# Mutating a nanobody against a RelE/ParE family toxin

The target was a bacterial type II toxin-antitoxin system toxin of the RelE/ParE family: MTYRLEFTARSKAQLGKLPKNAQVRLAERIAALADDPRPPGSRKIKGHSDCYRIRWGDYRIVYTIVDKDLVVLVVCAGHRREVYERLASMEPTIRQLRREELD

The starting nanobody, numbered sequentially rather than by an antibody scheme, was: QVQLVESGGGSVQAGGSLRLSCAASGVTSSTATMGWFRQAPGKQREFVAAINLVIDITYYADSVKGRFTITRDNAKNTMYLQMDSLKPEDTAVYYCNAKLFRSGGRKYDYWGQGTQVTVSS

Predicted structure:
């Protein structure tokens, strides 16, 4: 079963601002999510609507999974010191996006 | 299975241009990178150019920057290498490559058969 990988405009812009080596390494890990959206190196983020994070070095990708539609939606990216503050500010937006995907 | 078929190779005089094509089949969302490598007789295979398909960023070897352009037509699953200002040093067999990344750290490399590019003085 293969998931579609989607990015919010904000997350794509955030990813593009990272150092090029981080972009490449995170992109490899994002690609692997199409095969398994909950790999051993992922962690579920408490308090957020079915959000998970994967990492490389000091950098993180936060994504949500919509199993009904077989979608992995990347919602933010950044340095570990910034990414969770970004996620907290996005929680209402993430809940809305998930409601639209789930019905 | 990913299958890659190159075309567009041939002979050209120095200063000329060629465009290589790589038709891909079996490509999935796990395909993170597509690119070109080349190998001249008696030399190691070397990187030429690549596209990261996840983030849409291109990369070039220093020896080809400004002369080569890699592009992709997503609708046709075809990647192109436009080679301008060709030099005799660009003479090699050019190989298309795809890299897939799956869960558990699994990595797969797929290669085309190669296409000959010959640049004469």
């Amino acid at each position: 079963m293969t998931y579609r990988l989607e990015f919010t405009a904000r997350s794509k812009a955030q990813l593009g601002k990272l150092p090029k080596n981080a972009q490449v390494r995170l992109a490899e890990r994002i690609a692997a999510l199409a095969d398994d959206p909950r790999p051993p190196g992922s962690r579920k983020i408490k308090g957020h609507s079915d959000c998970y994070r994967i990492r490389w070095g000091d950098y993180r990708i936060v994504y949500t999974i919509v199993d009904k539609d077989l979608v992995v939606l990347v919602v933010c990216a950044g340095h570990r010191r910034e990414v969770y503050e970004r996620l907290a500010s996005m929680e209402p937006t993430i809940r809305q996006l998930r409601r639209e995907e789930l019905d | 299975q990913v299958q890659l078929v190159e075309s567009g190779g041939g002979s050209v005089q120095a200063g000329g241009s060629l465009r290589l094509s790589c038709a891909a089949s079996g490509v999935t969302s796990s395909t993170a990178t597509m690119g070109w490598f080349r190998q001249a007789p008696g030399k190691q295979r070397e990187f030429v150019a690549a596209i990261n398909l996840v983030i849409d960023i291109t990369y070039y070897a220093d020896s080809v920057k400004g002369r080569f352009t890699i592009t992709r037509d997503n609708a046709k699953n075809t990647m192109y290498l436009q080679m301008d200002s060709l030099k005799p040093e660009d003479t090699a067999v050019y190989y298309c490559n795809a890299k897939l990344f799956r869960s558990g750290g699994r990595k797969y490399d797929y290669w085309g058969q190669g296409t000959q590019v010959t640049v004469s003085s």

The site centered on the target's helical stretch from Lys20 to Asp35, bordered by Lys12, Leu15, the N-terminal strand and the loop around Pro39. Initially, the nanobody's CDR1 touched target Leu5, CDR2 lay against Phe7, Ala27 and their neighbors, and CDR3 reached Glu28 and Asp35. All structures and effects here were computed, and none was confirmed by experiment.

## 1. F101I and R102Y

We began in CDR3, where Phe101 rested against target Glu28 and Arg102 against target Asp35. Mutating both was predicted to weaken binding. The variant had no reliable placement, so contacts could not explain why.

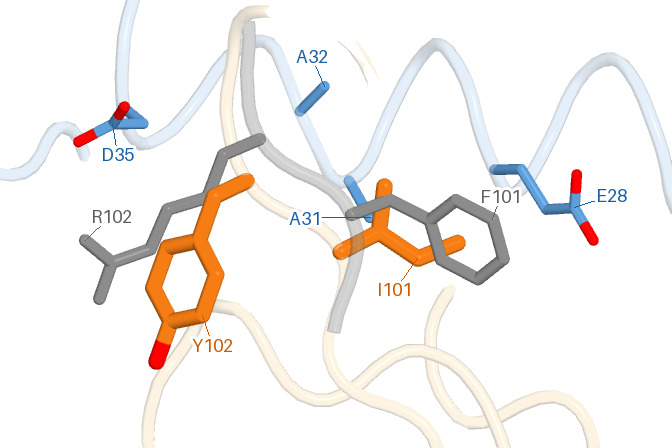
F101I and R102Y near target Glu28 and Asp35, with old side chains gray, new ones orange and target residues blue. Throughout, dashed lines are the polar contacts of just the one model drawn; only those that persist from model to model count as bonds in the text.

## 2. V54F, F101Y and S103W

In CDR2, Val54 touched target Phe7, Ala27 and Ile30. In CDR3, Phe101 met target Glu28 and Ser103 hydrogen-bonded to target Asp35. The modelled interaction got weaker. With no dependable pose, the loss could not be traced to any one mutation.

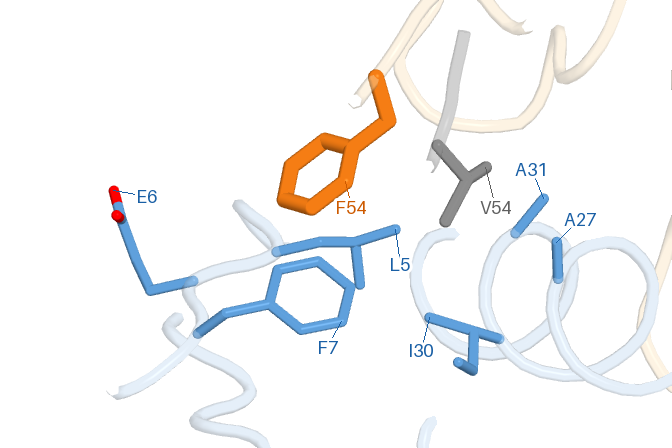
V54F laid onto the earlier pose, near target Leu5, Phe7 and Ile30.

## 3. S30G, A32L and F101Y

CDR1's Ser30 and Ala32 only grazed the target around its Ala31, while Phe101 lay on target Glu28. This combination was predicted to strengthen binding greatly, and became the running best.

Leu32 now covered target Ala27, Glu28 and Ala31, Tyr101 kept the Glu28 contact, and Gly30 stayed marginal. The nanobody also gained contacts from Val27 to target Thr2 and Ile55 to target Val24, plus a hydrogen bond from Ser29 to target Tyr3's backbone. Leucine plausibly filled space over the helix's small alanines, though the mutations shared the credit.

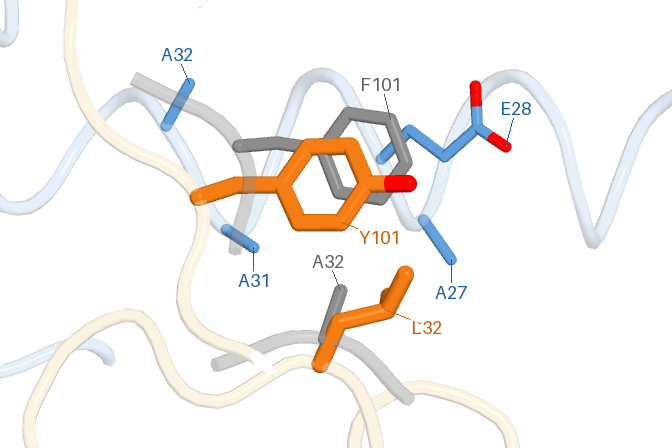
F101Y and A32L beside target Ala27, Glu28 and Ala31.

## 4. I55M and D56Y

CDR2's Ile55 nestled among target Leu15, Gln23, Val24 and Ala27, and Asp56 formed a salt bridge with target Lys12. Here the modelled interaction became much weaker. Met55 kept only Leu15 and Gln23, and Tyr56 merely brushed Lys12. Poorer packing and the missing charge pair may both have contributed.

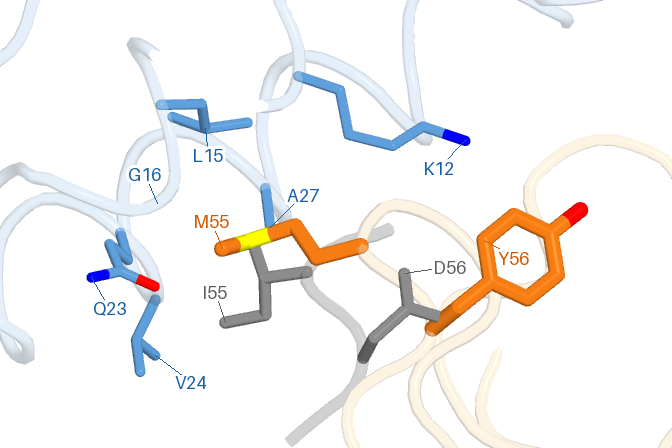
I55M and D56Y near target Lys12, Leu15 and Gln23.

## 5. G30A, L53E and S103N

The nanobody's Gly30 skimmed target Leu5, Ala31 and Ala34, Leu53 grazed target Lys12, and Ser103 hydrogen-bonded to target Asp35. These mutations were predicted to be severely damaging. The nanobody adopted a different pose in which none of the new residues held a steady contact. Even Glu53 found no salt bridge with Lys12.

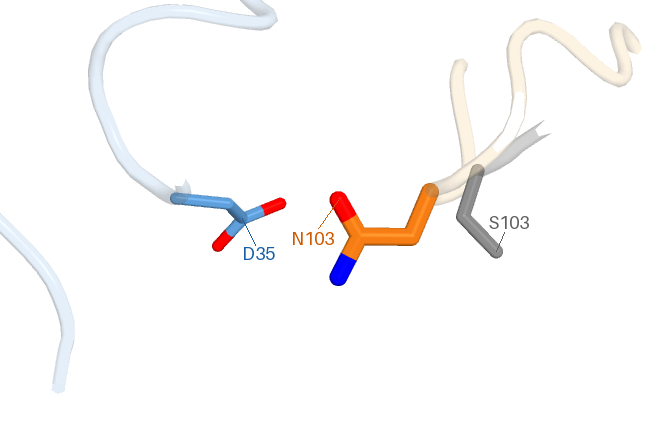
S103N and target Asp35, with the old binder laid onto the new pose.

## 6. I57V and S103G

Ile57 in CDR2 leaned on target Lys20, while Ser103 bonded to target Asp35 through backbone and side chain. Shortening both made the modelled interaction weaker. Val57 only grazed target Gln23, Gly103 kept just the backbone bond, and Val54 lost target Phe7. The trimming apparently gave up useful contacts without replacing them.

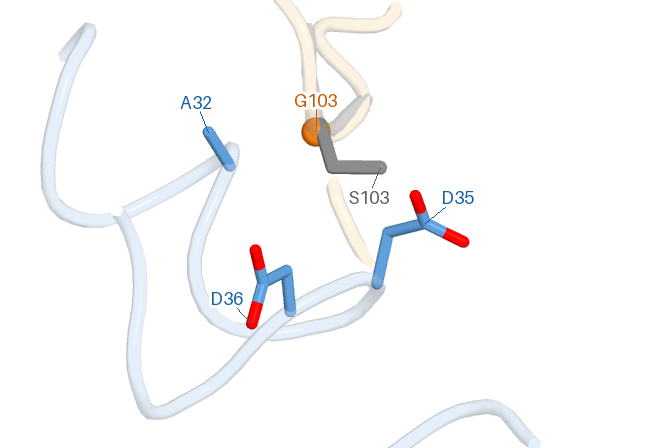
S103G near target Asp35 and Asp36.

## 7. S29R, G30V and S103R

The nanobody's Ser29 bonded to target Tyr3's backbone, Gly30 lay lightly by target Ala31, and Ser103 held target Asp35. The variant was predicted to weaken binding.

The pose shifted: Val30 met target Ala31 and Tyr59 reached target Lys20 and Gln23, but neither arginine found a steady partner. Lost hydrogen bonds, and possible repulsion between the nanobody's Lys107 and target Arg25, probably outweighed those gains.

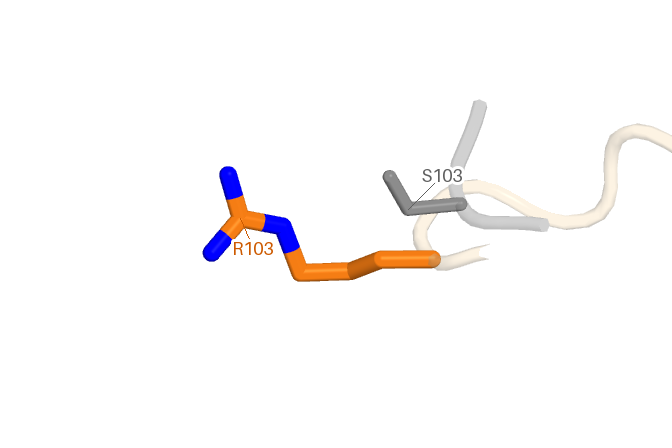
S103R, with the old binder laid onto the new pose and no target residue close enough to draw.

## 8. Y101F and S103R

In CDR3, Tyr101 lay against target Glu28 and Ser103 bonded to target Asp35. The modelled interaction got far weaker. Phe101 retained Glu28, but Arg103 only skimmed Asp35 and Asp36 despite its opposite charge. The pose slid, and CDR1 lost target Thr2, Tyr3 and Ala27. Both Arg103 variants had shifted, hinting that arginine fitted poorly there.

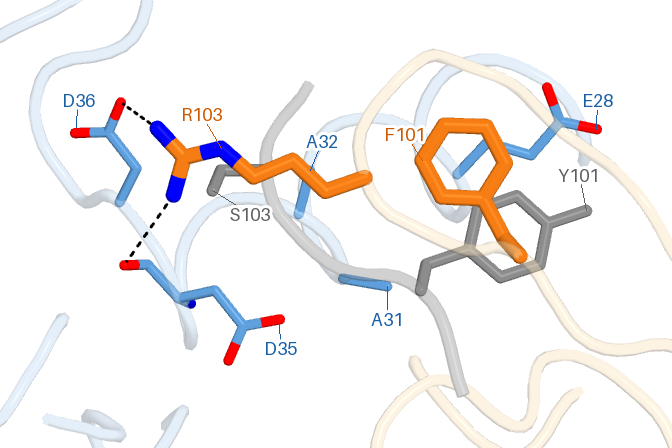
S103R and Y101F near target Glu28, Asp35 and Asp36.

## 9. T31V, L100K and S103W

Neither Thr31 in CDR1 nor Leu100 in CDR3 steadily touched the target, whereas Ser103 hydrogen-bonded to its Asp35. The set was predicted to be advantageous and became the running best.

Trp103 spread across target Arg29, Ala32, Pro39, Gly41 and Ile54, and Lys100 formed a salt bridge with target Asp35. Val31 still made no steady contact. The nanobody's Asp56 and Arg106 lost their salt bridges, and Val54 lost target Ile30, but the broad ring contact and new charge pair seemingly more than compensated. S103W had also been in variant 2, so its context evidently mattered.

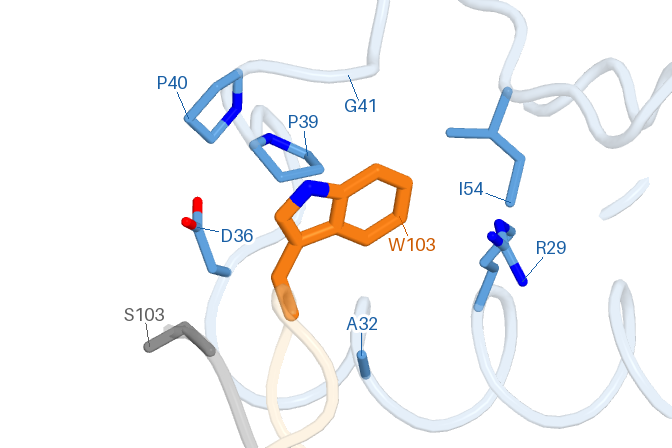
S103W among target Arg29, Ala32, Pro39, Gly41 and Ile54.

## 10. V27I, V54A and Y101T

The nanobody's Val27 touched target Thr2, and Tyr101 touched target Glu28. Its Val54 met target Phe7 and Ala27 and made a backbone hydrogen bond to Lys12. Binding was predicted to weaken sharply. No convincing pose emerged, though shrinking residues 54 and 101 might have removed needed packing.

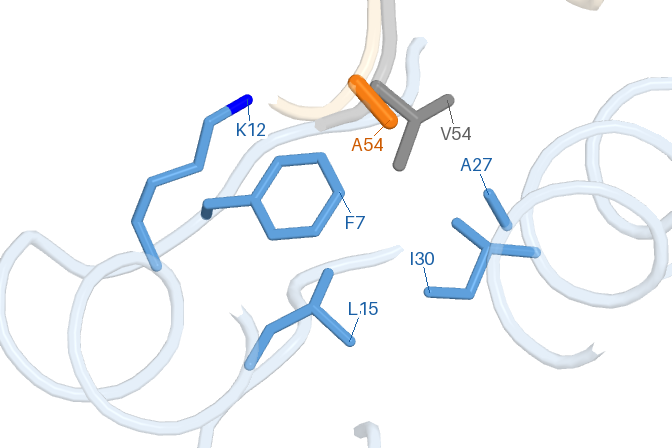
V54A laid onto the earlier pose, near target Phe7, Lys12 and Ala27.

## 11. L32S, R102L and W103A

The nanobody's Leu32 covered target Ala27, Glu28 and Ala31, Arg102 grazed target Ala32 and Asp35, and Trp103 occupied the patch by target Pro39. Replacing them was predicted to be very damaging. The complex could not be placed reliably; losing bulky hydrophobic groups at 32 and 103 was a plausible cause.

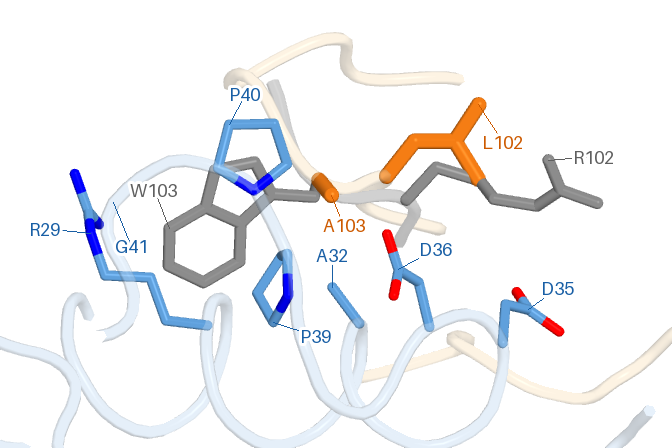
W103A and R102L near target Ala32, Asp35 and Pro39.

## 12. L32V and W103S

Again the mutations fell on Leu32, over the target helix, and Trp103, beside target Pro39. The modelled interaction weakened greatly.

Val32 reached only target Ala27. Ser103 recovered its hydrogen bonds to target Asp35, Arg106 replaced Lys100 as that aspartate's partner, and Tyr101 bonded to target Glu28. These polar gains apparently could not make up for the lost packing.

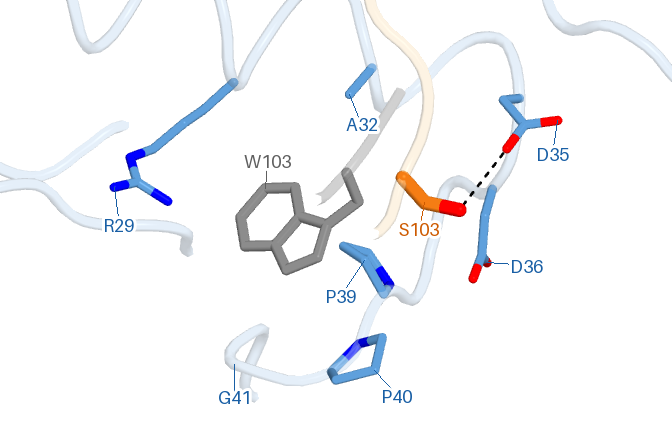
W103S near target Asp35, Pro39 and Gly41.

## 13. I55A and K100R

The nanobody's Ile55 sat among target Leu15, Gln23, Val24 and Ala27, and Lys100 paired with target Asp35. The prediction was for weaker binding. Arg100 preserved the salt bridge and Asp56 regained target Lys12, but Ala55 touched only Gln23. The missing isoleucine bulk was therefore the likelier cause.

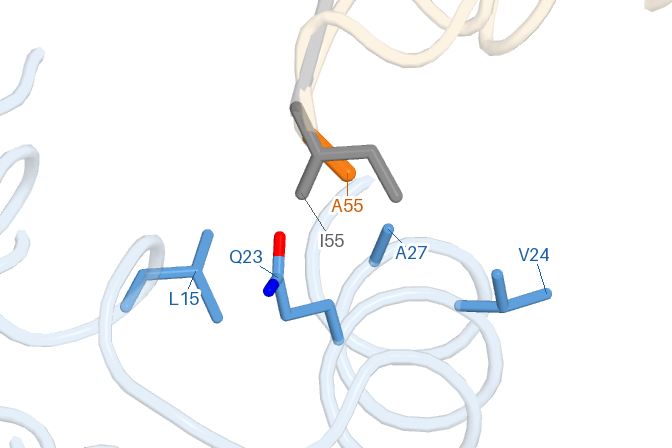
I55A facing target Leu15, Gln23, Val24 and Ala27.

## 14. V54E, I55Y and K100T

CDR2's Val54 and Ile55 covered the largely nonpolar surface around target Phe7, Leu15 and Ala27, while Lys100 paired with target Asp35. The variant was predicted to be highly damaging and had no trustworthy pose. Burying a glutamate, crowding position 55 or removing the lysine's charge could each have hurt.

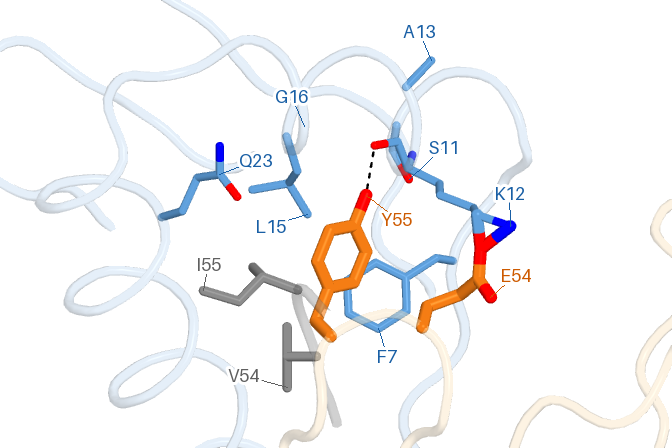
I55Y and V54E near target Phe7, Lys12, Leu15 and Gln23.

## 15. V54F and R102Y

The nanobody's Val54 touched target Phe7, Ala27 and, through its backbone, Lys12; Arg102 only brushed target Ala32 and Asp35. The modelled interaction got stronger, making this the running best.

Phe54 gave up the backbone bond but reached target Leu5, Phe7, Ala27, Ile30 and Ala31, probably filling the hydrophobic surface between strand and helix. Tyr102 settled against target Asp35. These mutations had appeared in variants 2 and 1, respectively, so their value seemed to depend on the accompanying residues.

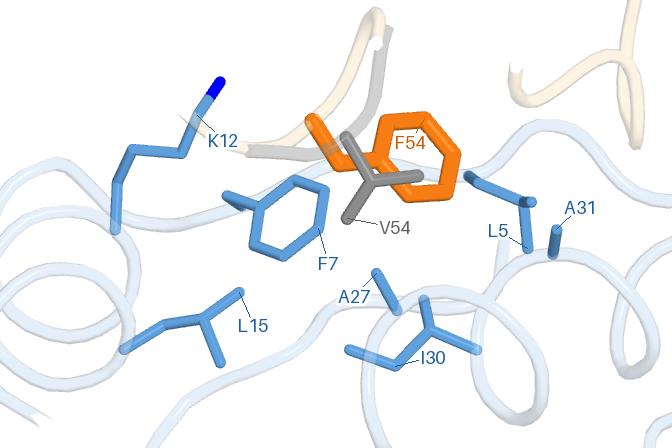
V54F among target Leu5, Phe7, Ala27, Ile30 and Ala31.

## 16. L53Y, I55T and Y102V

The nanobody's Leu53 grazed target Lys12, Ile55 lay by target Leu15 and Val24, and Tyr102 rested on target Asp35. Together the mutations were predicted to weaken binding considerably. The pose was uncertain, although a smaller, more polar threonine might have suited the site at 55 poorly.

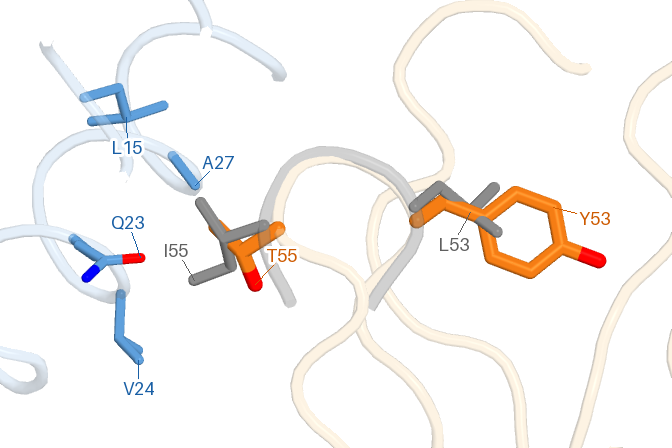
I55T and L53Y near target Leu15, Gln23 and Val24.

## 17. G30I, L32F and F54Y

In CDR1, Gly30 skimmed target Leu5, Ala31 and Ala34, and Leu32 lay on the helix. CDR2's Phe54 sat by target Phe7 and Ile30. Enlarging them left the modelled interaction far weaker, with no credible pose. Crowding or a buried hydroxyl was possible, but contacts could not tell us.

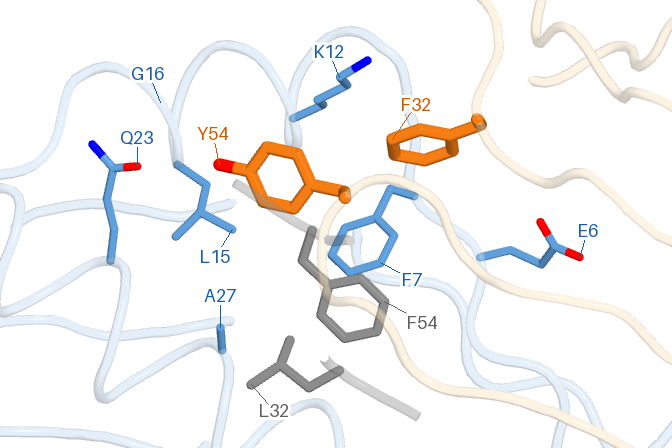
F54Y and L32F near target Phe7, Lys12 and Ala27.

## 18. G30R, L32Y and I55A

The nanobody's Gly30 and Leu32 both faced target Ala31, while Ile55 contacted target Leu15, Gln23, Val24 and Ala27. A large weakening of binding was predicted. Placement was unreliable, but since variant 13 had lost less with I55A, the bulkier CDR1 may have added to the cost.

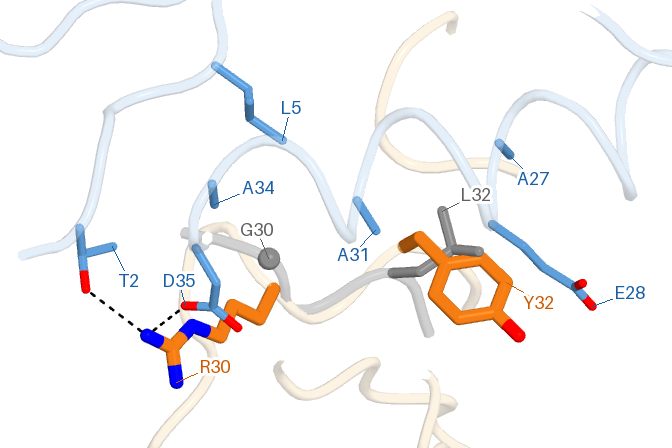
L32Y and G30R near target Leu5, Glu28, Ala31 and Ala34.

## 19. L53N, F54L and I55A

In CDR2, Leu53 brushed target Lys12, while Phe54 and Ile55 covered the surface around target Phe7, Leu15 and Ala27. The mutations were predicted to be strongly damaging. No firm pose resulted, perhaps because too little hydrophobic bulk remained in the loop.

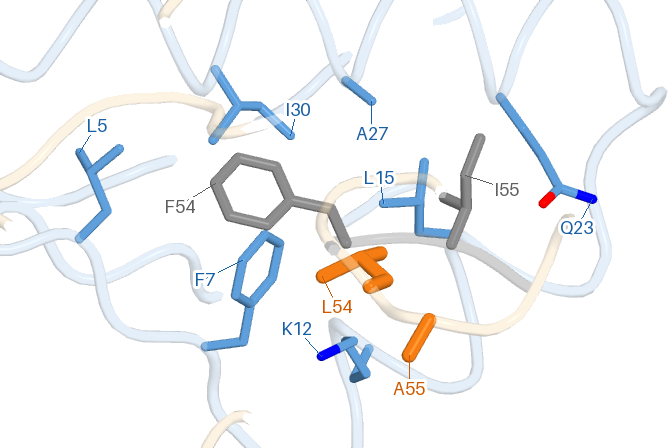
F54L and I55A laid onto the earlier pose, near target Phe7, Leu15 and Ala27.

## What this target wants from a binder

The overall best was variant 15, carrying S30G, T31V, A32L, V54F, L100K, F101Y, R102Y and S103W. Its modelled interaction was far stronger than the starting nanobody's, with a confidently predicted interface.

Its sequence was: QVQLVESGGGSVQAGGSLRLSCAASGVTSGVLTMGWFRQAPGKQREFVAAINLFIDITYYADSVKGRFTITRDNAKNTMYLQMDSLKPEDTAVYYCNAKKYYWGGRKYDYWGQGTQVTVSS

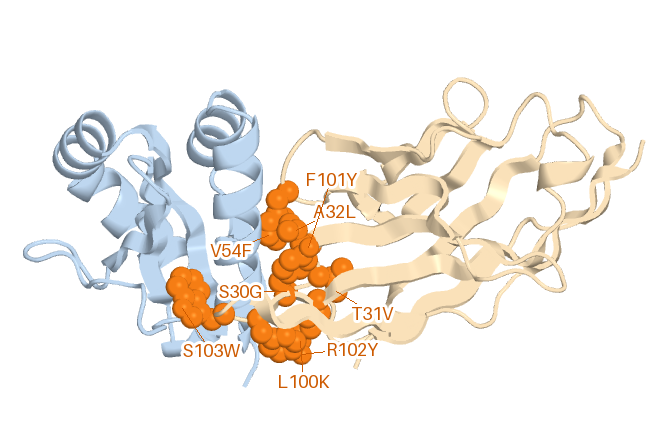
The final complex, with the target pale blue, the nanobody pale orange and side chains differing from the start as orange spheres.

The predictions favored well-fitted hydrophobic side chains across the target helix and its flanks: Leu32 over target Ala27 and Ala31, Phe54 against target Leu5, Phe7 and Ile30, Ile55 by target Leu15 and Val24, and Trp103 beside target Pro39. They also favored a positive residue at 100 pairing with target Asp35, and tyrosines at 101 and 102 lying on target Glu28 and Asp35. The nanobody's Val27, Ser29 and Ile57 held the edges, with a small glycine at 30.

They disfavored shrinking the main hydrophobic residues, crowding positions 30 and 32, putting polar groups at 54 or 55, placing arginine at 103, and trading packing for polar contacts. Because every variant combined mutations, these preferences were best supported as a set.